Client: The target is AlpA, the prophage CP4-57 regulatory protein from Pseudomonadota.

Its sequence is: MANNFSNFGKLPIGGYIRQSQLIPDIVPFSSATLWRKVKTGEFPAPVKLSERITAWEVNAVREWLDSRKGA

The starting nanobody is: QVQLVESGGGLVQAGGSLRLSCAASRSDINIIIMGWYRQAPGKQRELVADIIDYGDPDYADSVKGRFTIARDNAKNTAYLQMNSLKPEDTAVYYCNAFYLDGGVAELWGQGTQVTVSS

Structure prediction before any mutation:
């Protein structure tokens, strides 16, 4: 199935993405900025899909990106 | 269960130095951000400095150039070198650690008093 991406890079339509897929291609953060924003609640927190897999829900990232467009 | 063990506070004259330490009781967790907040009487708790597990420190404007944060990931320990201390640095300093445990998780140290006399 073809992936559709937002205007911030390669954001899939649904599912989950890991940090290496998220920065810098989808959101223009350093790793430090990403984690500081997660800590303060300024960026969505990831979820654990298993003990070894931490990922962000694509819909949460999309909602965050959409909130930036109106700013 | 994980705890943060703090040390290094005390009384010092203005212009002096102190070094705070903060160690996690377990070394097998990945602490993403370690750092210190401080709270003076009648004020809100404020970030002093923090550092990501791979480096990249951040500092409050009021301490830039005077304080240096570092960490030793093998020991899950952070250090705050506080130079050129001023009376306005007087506060309780709380170590803080941020990590993931299903969701986001934070640990706070017991607090260490730093008193800078003029």
């Amino acid at each position: 199935m073809a992936n559709n991406f937002s205007n911030f890079g390669k954001l899939p339509i649904g599912g989950y993405i890991r940090q290496s897929q998220l920065i810098p291609d989808i959101v223009p953060f350093s790793s430090a900025t990403l984690w500081r924003k997660v800590k303060t609640g300024e960026f969505p927190a990831p979820v654990k899909l298993s003990e070894r897999i931490t990922a962000w829900e694509v819909n949460a990232v999309r909602e965050w990106l959409d909130s930036r467009k109106g700013a | 269960q994980v705890q943060l063990v703090e040390s290094g506070g005390g009384l010092v004259q203005a212009g002096g130095s102190l070094r705070l330490s903060c160690a996690a009781s377990r070394s097998d967790i990945n602490i993403i951000i370690m750092g210190w907040y401080r709270q003076a009487p009648g004020k809100q708790r404020e970030l002093v400095a923090d550092i990501i597990d791979y480096g990249d420190p951040d500092y409050a404007d009021s301490v830039k150039g005077r304080f240096t944060i570092a960490r030793d990931n093998a020991k899950n320990t952070a250090y705050l070198q506080m130079n050129s201390l001023k009376p306005e640095d007087t506060a309780v300093y709380y170590c803080n650690a941020f990590y993931l445990d299903g969701g986001v998780a934070e640990l706070w140290g017991q607090g260490t008093q730093v008193t800078v006399s003029s």

What site does it cover?

Consultant: Mainly a helical face carrying the target's Ser31, Ala32, Trp35, Arg36, Val38 and Lys39, beside loop residues Ala45 and Pro46 and strand residues Lys48 and Thr54. All structures and binding outcomes here are computed, not measured. Numbering runs sequentially along each chain, without an antibody scheme.

The binder's Ile32 and Ile33 in CDR1 and Leu100 in CDR3 surround target Trp35. CDR2 covers target Ala32 and supplies Asp50 for a salt bridge to target Arg36. Target Lys39 rests against binder Phe98 and hydrogen-bonds to binder Tyr37 and Asn96.

Client: With that nanobody as the baseline, what does p.Tyr54Ser + p.Asn96Tyr + p.Phe98Leu + p.Leu100Ile do?

Consultant: Predicted binding is weaker. The short serine loses Tyr54's contact with target Ser31 and its hydrogen bond to the target's Ala32 backbone. Tyr96 leans on target Lys39 without the asparagine's hydrogen bond. Ile100 additionally reaches target Lys48 and Thr54, but that apparently cannot offset the losses.

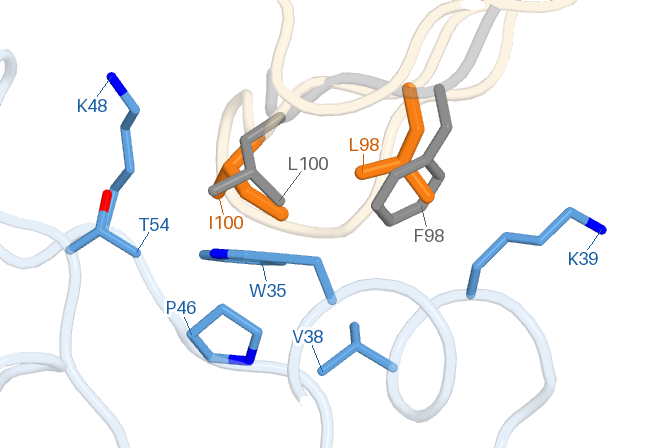
Binder p.Leu100Ile + p.Phe98Leu, with old side chains gray, new ones orange, and target residues including Trp35, Lys39 and Pro46 blue. These views use one predicted model apiece and draw its polar contacts as dashes; the text goes by what most predictions agree on, which may be fewer bonds.

Client: What about p.Tyr54Glu + p.Phe98Leu + p.Glu106Ile?

Consultant: Predicted affinity decreases sharply. No reliable pose emerges, so the new contacts are unknown. Removing the aromatic rings that lie against target Ser31 and Lys39 is a plausible cause.

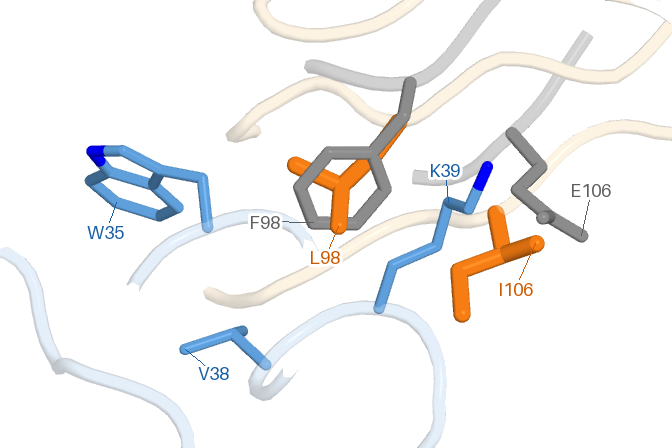
Substitutions p.Phe98Leu + p.Glu106Ile beside target Trp35, Val38 and Lys39.

Client: And p.Ile52Leu + p.Tyr54Asp + p.Phe98Leu?

Consultant: This design has weaker predicted binding. Leu52 keeps target Ala32 but lets go of Arg36, while Leu98 still meets target Lys39. Asp54 makes no lasting contact, so the tyrosine's missing packing and hydrogen bond may be part of the cost.

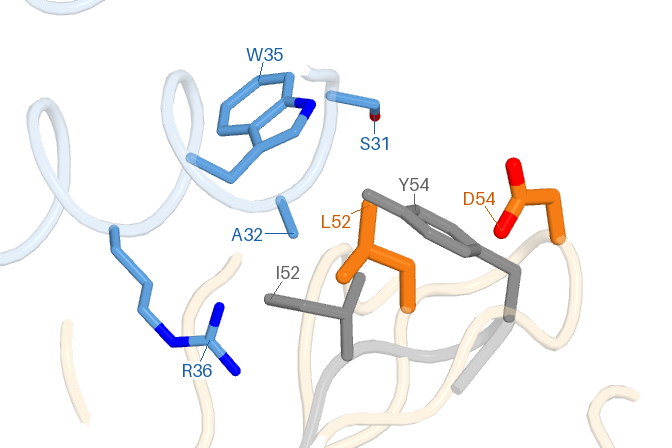
Target Ser31, Ala32, Trp35 and Arg36 around p.Ile52Leu + p.Tyr54Asp.

Client: How does p.Ile32Asn + p.Tyr54Asn + p.Pro57Glu fare?

Consultant: Predicted affinity decreases. Polar Asn32 only grazes target Trp35, whose broad ring probably suits the hydrophobic isoleucine better. Asn54 loses the tyrosine's contacts, and Glu57, like the proline, stays at the fringe of target Arg36 despite its complementary charge.

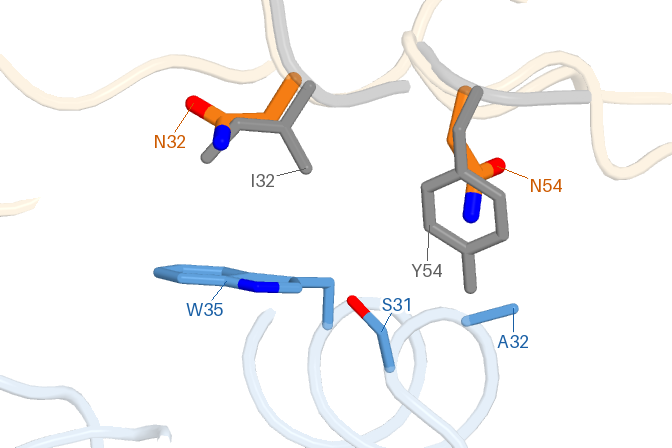
Substitutions p.Tyr54Asn + p.Ile32Asn with target Ser31, Ala32 and Trp35.

Client: What happens with p.Asn30Ser + p.Phe98Leu + p.Glu106Gln?

Consultant: Binding is predicted to be much weaker, and the nanobody cannot be placed with confidence. In the baseline, Asn30 is off the interface and Glu106 only brushes target Lys39. That makes the loss of Phe98's ring a suspect, although it is not isolated.

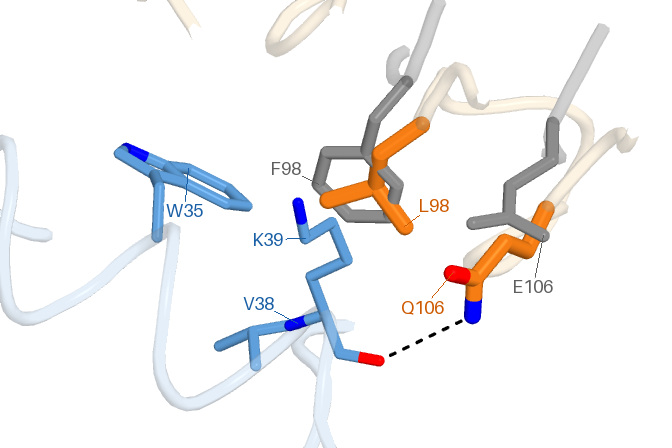
A view of p.Phe98Leu + p.Glu106Gln near target Trp35, Val38 and Lys39.

Client: What of p.Asp50Glu + p.Pro57Thr + p.Val104Ile?

Consultant: There is a large decrease in predicted affinity, with no dependable structure. Glutamate keeps the charge but is longer, which might upset Asp50's salt bridge to target Arg36. Replacing the rigid Pro57, or adding bulk near target Val38 and Ala45, could also contribute.

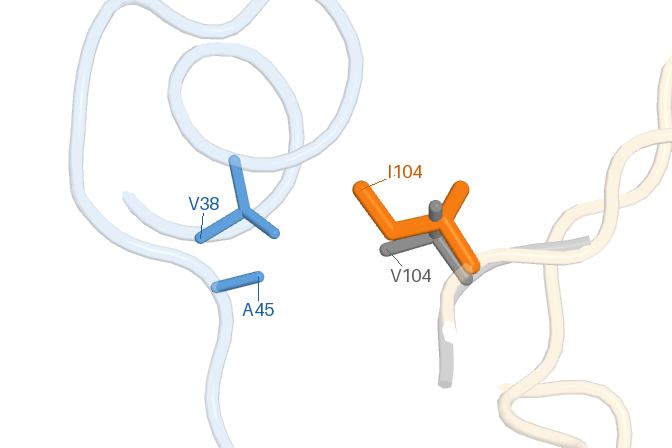
Substitution p.Val104Ile alongside target Val38 and Ala45.

Client: And p.Ile32Pro + p.Ile52Leu + p.Leu100Phe + p.Gly102Ile?

Consultant: Predicted binding is far weaker, and the pose is uncertain. Ile32 and Leu100 both rest on target Trp35 in the baseline, so its surroundings change considerably. Introducing proline and removing glycine may also restrict the shapes that CDR1 and CDR3 can adopt.

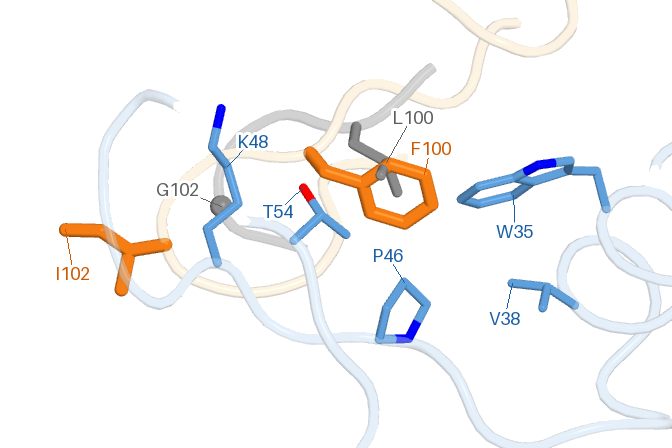
Target Trp35, Pro46 and Lys48 with p.Leu100Phe + p.Gly102Ile.

Client: How about p.Asp56Asn + p.Asp101Glu + p.Ala105Phe + p.Glu106Ile?

Consultant: Predicted affinity decreases. Asn56 retains the aspartate's packing on target Ala32 and backbone hydrogen bond to target Arg36, and adds a further hydrogen bond to that arginine. Glu101 and Phe105 make no steady contact, and position 106 remains marginal. The contacts do not explain this result.

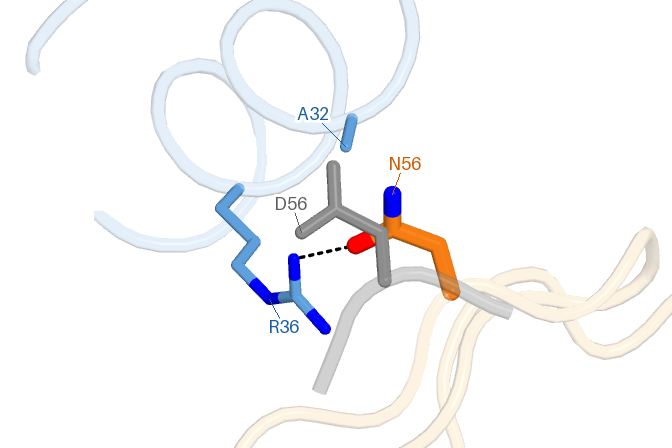
Substitution p.Asp56Asn next to target Ala32 and Arg36.

Client: What does p.Ile52Leu + p.Asp101Glu + p.Glu106Asp do?

Consultant: Predicted binding is stronger, and this design becomes the baseline. Leu52, branched farther from the backbone than isoleucine, keeps target Ala32 and trades Arg36 for Trp35. Asp106 forms a salt bridge with target Lys39, which the glutamate hardly touches. Glu101 stays off the interface, while binder Leu100 picks up target Lys48. Either the packing or the charge pair could help, but Leu52 also appears in designs with weaker predicted binding, so the credit belongs to the combination.

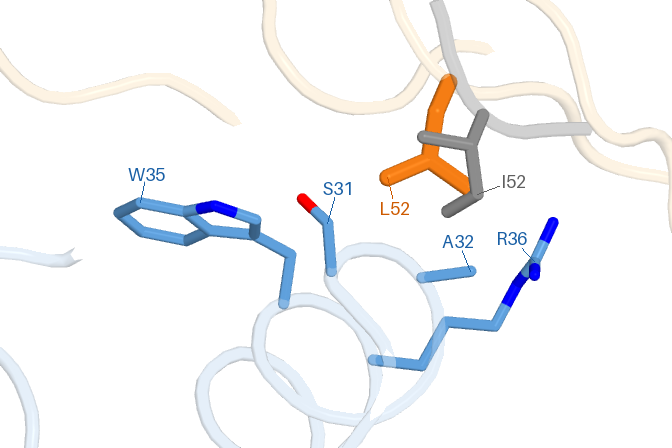
Substitution p.Ile52Leu among target Ser31, Ala32, Trp35 and Arg36.

Client: From that baseline, what about p.Ile33Leu + p.Tyr54Gly + p.Leu100Phe + p.Val104Pro?

Consultant: Predicted affinity decreases greatly. Leu33 holds target Arg36 but loses Trp35 and Lys39. Phe100 also leaves target Trp35, gaining Ala45, and Gly54 has no side chain to replace the tyrosine. Hydrophobic character alone seems insufficient around the tryptophan: shape probably matters too.

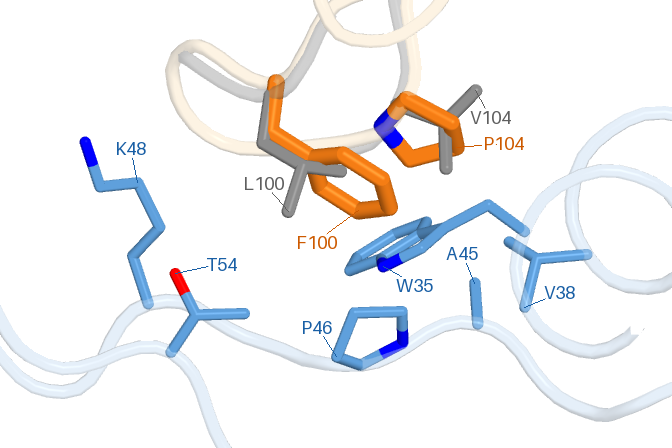
Substitutions p.Leu100Phe + p.Val104Pro near target Trp35, Ala45, Pro46 and Lys48.

Client: And p.Tyr54Asp + p.Asp58Asn + p.Phe98Leu + p.Gly102Arg?

Consultant: The prediction is much weaker binding. Asp54 loses the tyrosine's contacts, Leu98 misses target Val38, which Phe98 reaches in this baseline, and binder Leu52 slips off target Trp35. Target Arg36 gains packing from Asn58 and a salt bridge from Asp56, apparently too little compensation.

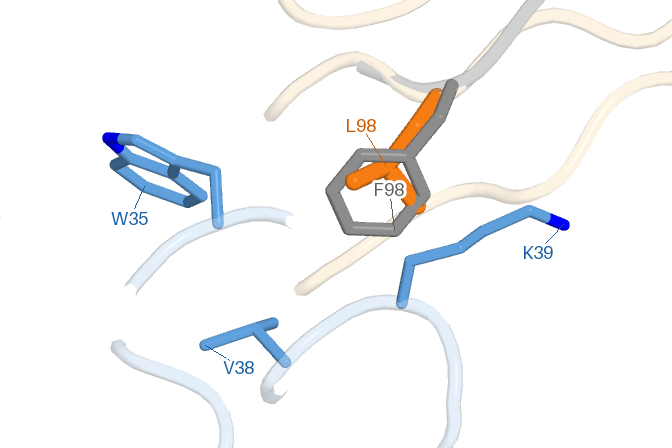
Target Trp35, Val38 and Lys39 beside p.Phe98Leu.

Client: What comes of p.Leu52Phe + p.Tyr54Gly + p.Asp56Thr + p.Phe98His?

Consultant: Predicted affinity decreases steeply, leaving no trustworthy pose. Phenylalanine may crowd the space by target Ala32 and Trp35, glycine removes the tyrosine's hydrogen-bonding side chain, and histidine offers target Val38 and Lys39 a smaller, more polar ring. Their effects cannot be separated.

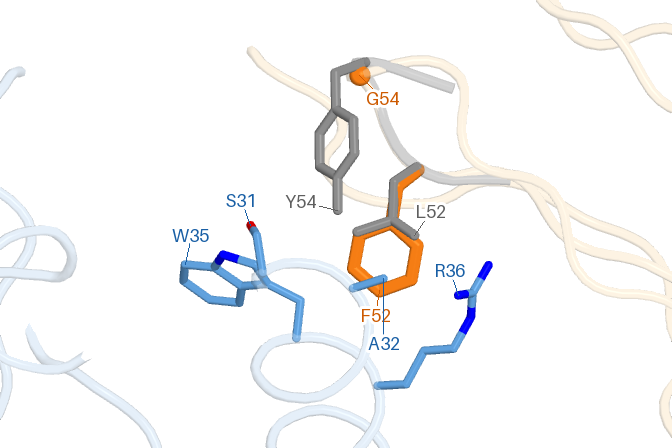
Substitutions p.Leu52Phe + p.Tyr54Gly, laid onto the baseline pose, with target Ser31, Ala32, Trp35 and Arg36.

Client: How does p.Asp58Ser + p.Leu100Ser + p.Glu101Arg + p.Gly102Ser compare?

Consultant: Its predicted binding is far weaker. Leu100 spans target Trp35, Pro46 and Lys48, whereas the small, polar serine merely skims Lys48. Uncovering that patch is the likeliest cost, and Arg101 brings a possibly unfavorable positive charge near the same lysine.

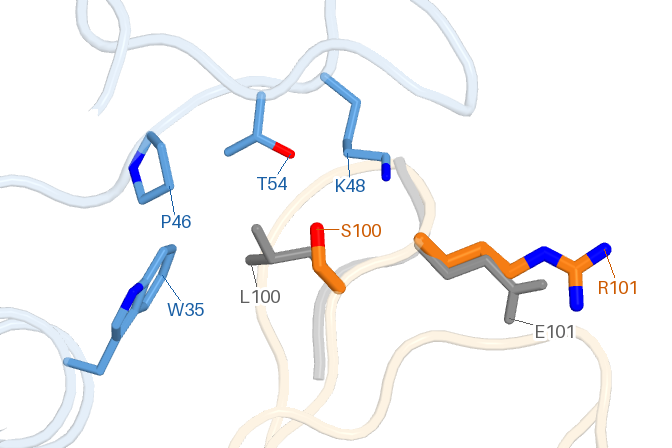
A view of p.Leu100Ser + p.Glu101Arg with target Trp35, Pro46, Lys48 and Thr54.

Client: What about p.Asp56Asn + p.Asp58Gln + p.Gly102Arg + p.Asp106Ile?

Consultant: Predicted affinity increases, making this the new baseline. Asn56 keeps the backbone hydrogen bond to target Arg36, adds another hydrogen bond there and rests on target Ala32. The longer Gln58 lies against that arginine, which Asp58 only grazes. Arg102 has no steady partner, Ile106 gives up the salt bridge to target Lys39, and binder Leu100 loses target Lys48. A closer fit around the arginine may outweigh those losses. However, Asn56 and Ile106 also occur together in an earlier design with weaker predicted binding, so context seems to matter.

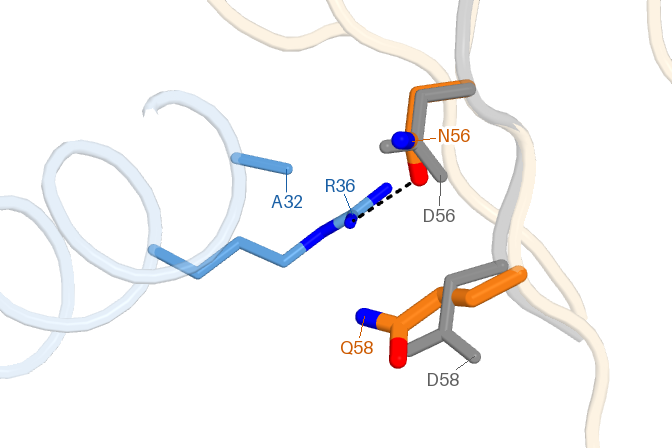
Substitutions p.Asp56Asn + p.Asp58Gln beside target Ala32 and Arg36.

Client: From there, what does p.Tyr54Pro + p.Gln58Asp + p.Phe98Leu do?

Consultant: Predicted binding is much weaker, with no convincing placement. Proline cannot supply Tyr54's hydrogen bond to target Ala32, and Asp58 may give up the packing on target Arg36. Phe98 now spans target Trp35, Val38 and Lys39, a surface leucine probably covers less well.

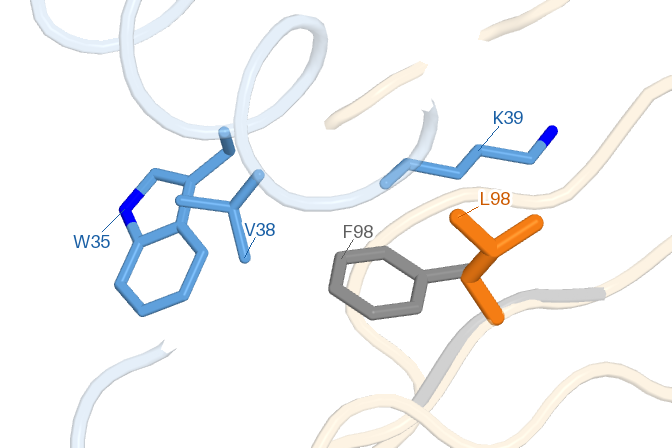
Substitution p.Phe98Leu, overlaid on the baseline pose, with target Trp35, Val38 and Lys39.

Client: And p.Gln58Asp + p.Phe98Leu + p.Ala105Tyr?

Consultant: Predicted affinity again decreases sharply, and the pose is unresolved even with Tyr54 retained. Losing the packing of Gln58 and Phe98 could account for that, though a bulky tyrosine replacing the noncontacting Ala105 might also disturb CDR3.

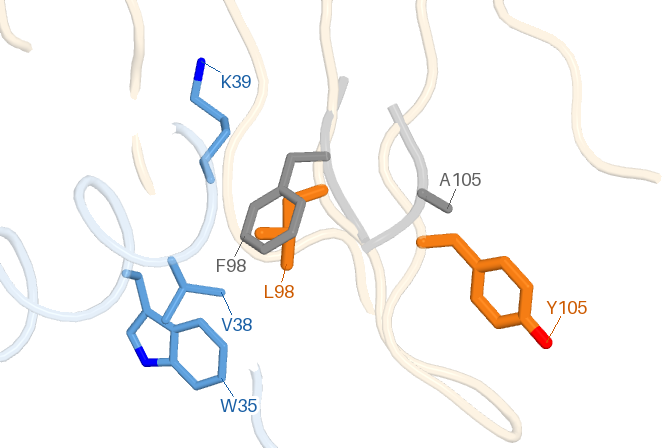
Target Trp35, Val38 and Lys39 with p.Phe98Leu + p.Ala105Tyr.

Client: Which design is best overall?

Consultant: The one carrying p.Ile52Leu + p.Asp56Asn + p.Asp58Gln + p.Asp101Glu + p.Gly102Arg + p.Glu106Ile relative to the start. Its predicted binding is far stronger than the starting nanobody's, although confidence in the modelled interface is moderate.

Its sequence is: QVQLVESGGGLVQAGGSLRLSCAASRSDINIIIMGWYRQAPGKQRELVADILDYGNPQYADSVKGRFTIARDNAKNTAYLQMNSLKPEDTAVYYCNAFYLERGVAILWGQGTQVTVSS

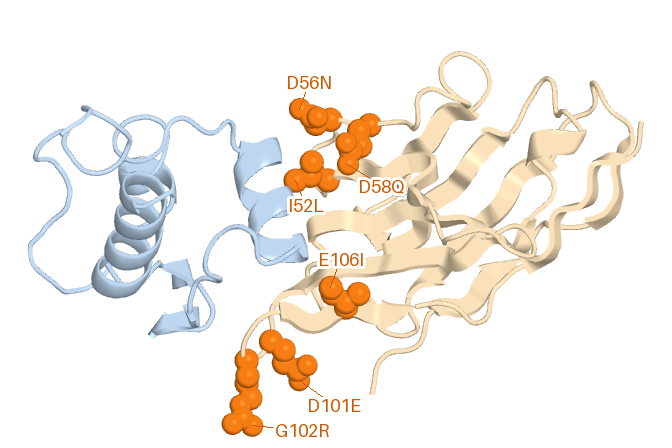
The whole final complex, with the target pale blue, the binder pale orange and side chains that differ from the start as orange spheres.

Client: So what does this target want from a binder?

Consultant: The predictions favor closely fitted hydrophobic side chains around target Trp35, supplied by binder Ile32, Ile33, Leu52, Phe98 and Leu100. At target Arg36 they favor a salt bridge from Asp50, supported by the neutral amides Asn56 and Gln58. Binder Tyr54 hydrogen-bonds to the target's Ala32 backbone, and binder Asn96 to target Lys39, where a salt bridge appears optional.

They argue against small or polar replacements beside the tryptophan, and against replacing Tyr54 or Phe98. Every design that changes either ring has weaker predicted binding, though always alongside other substitutions, so those preferences remain inferences.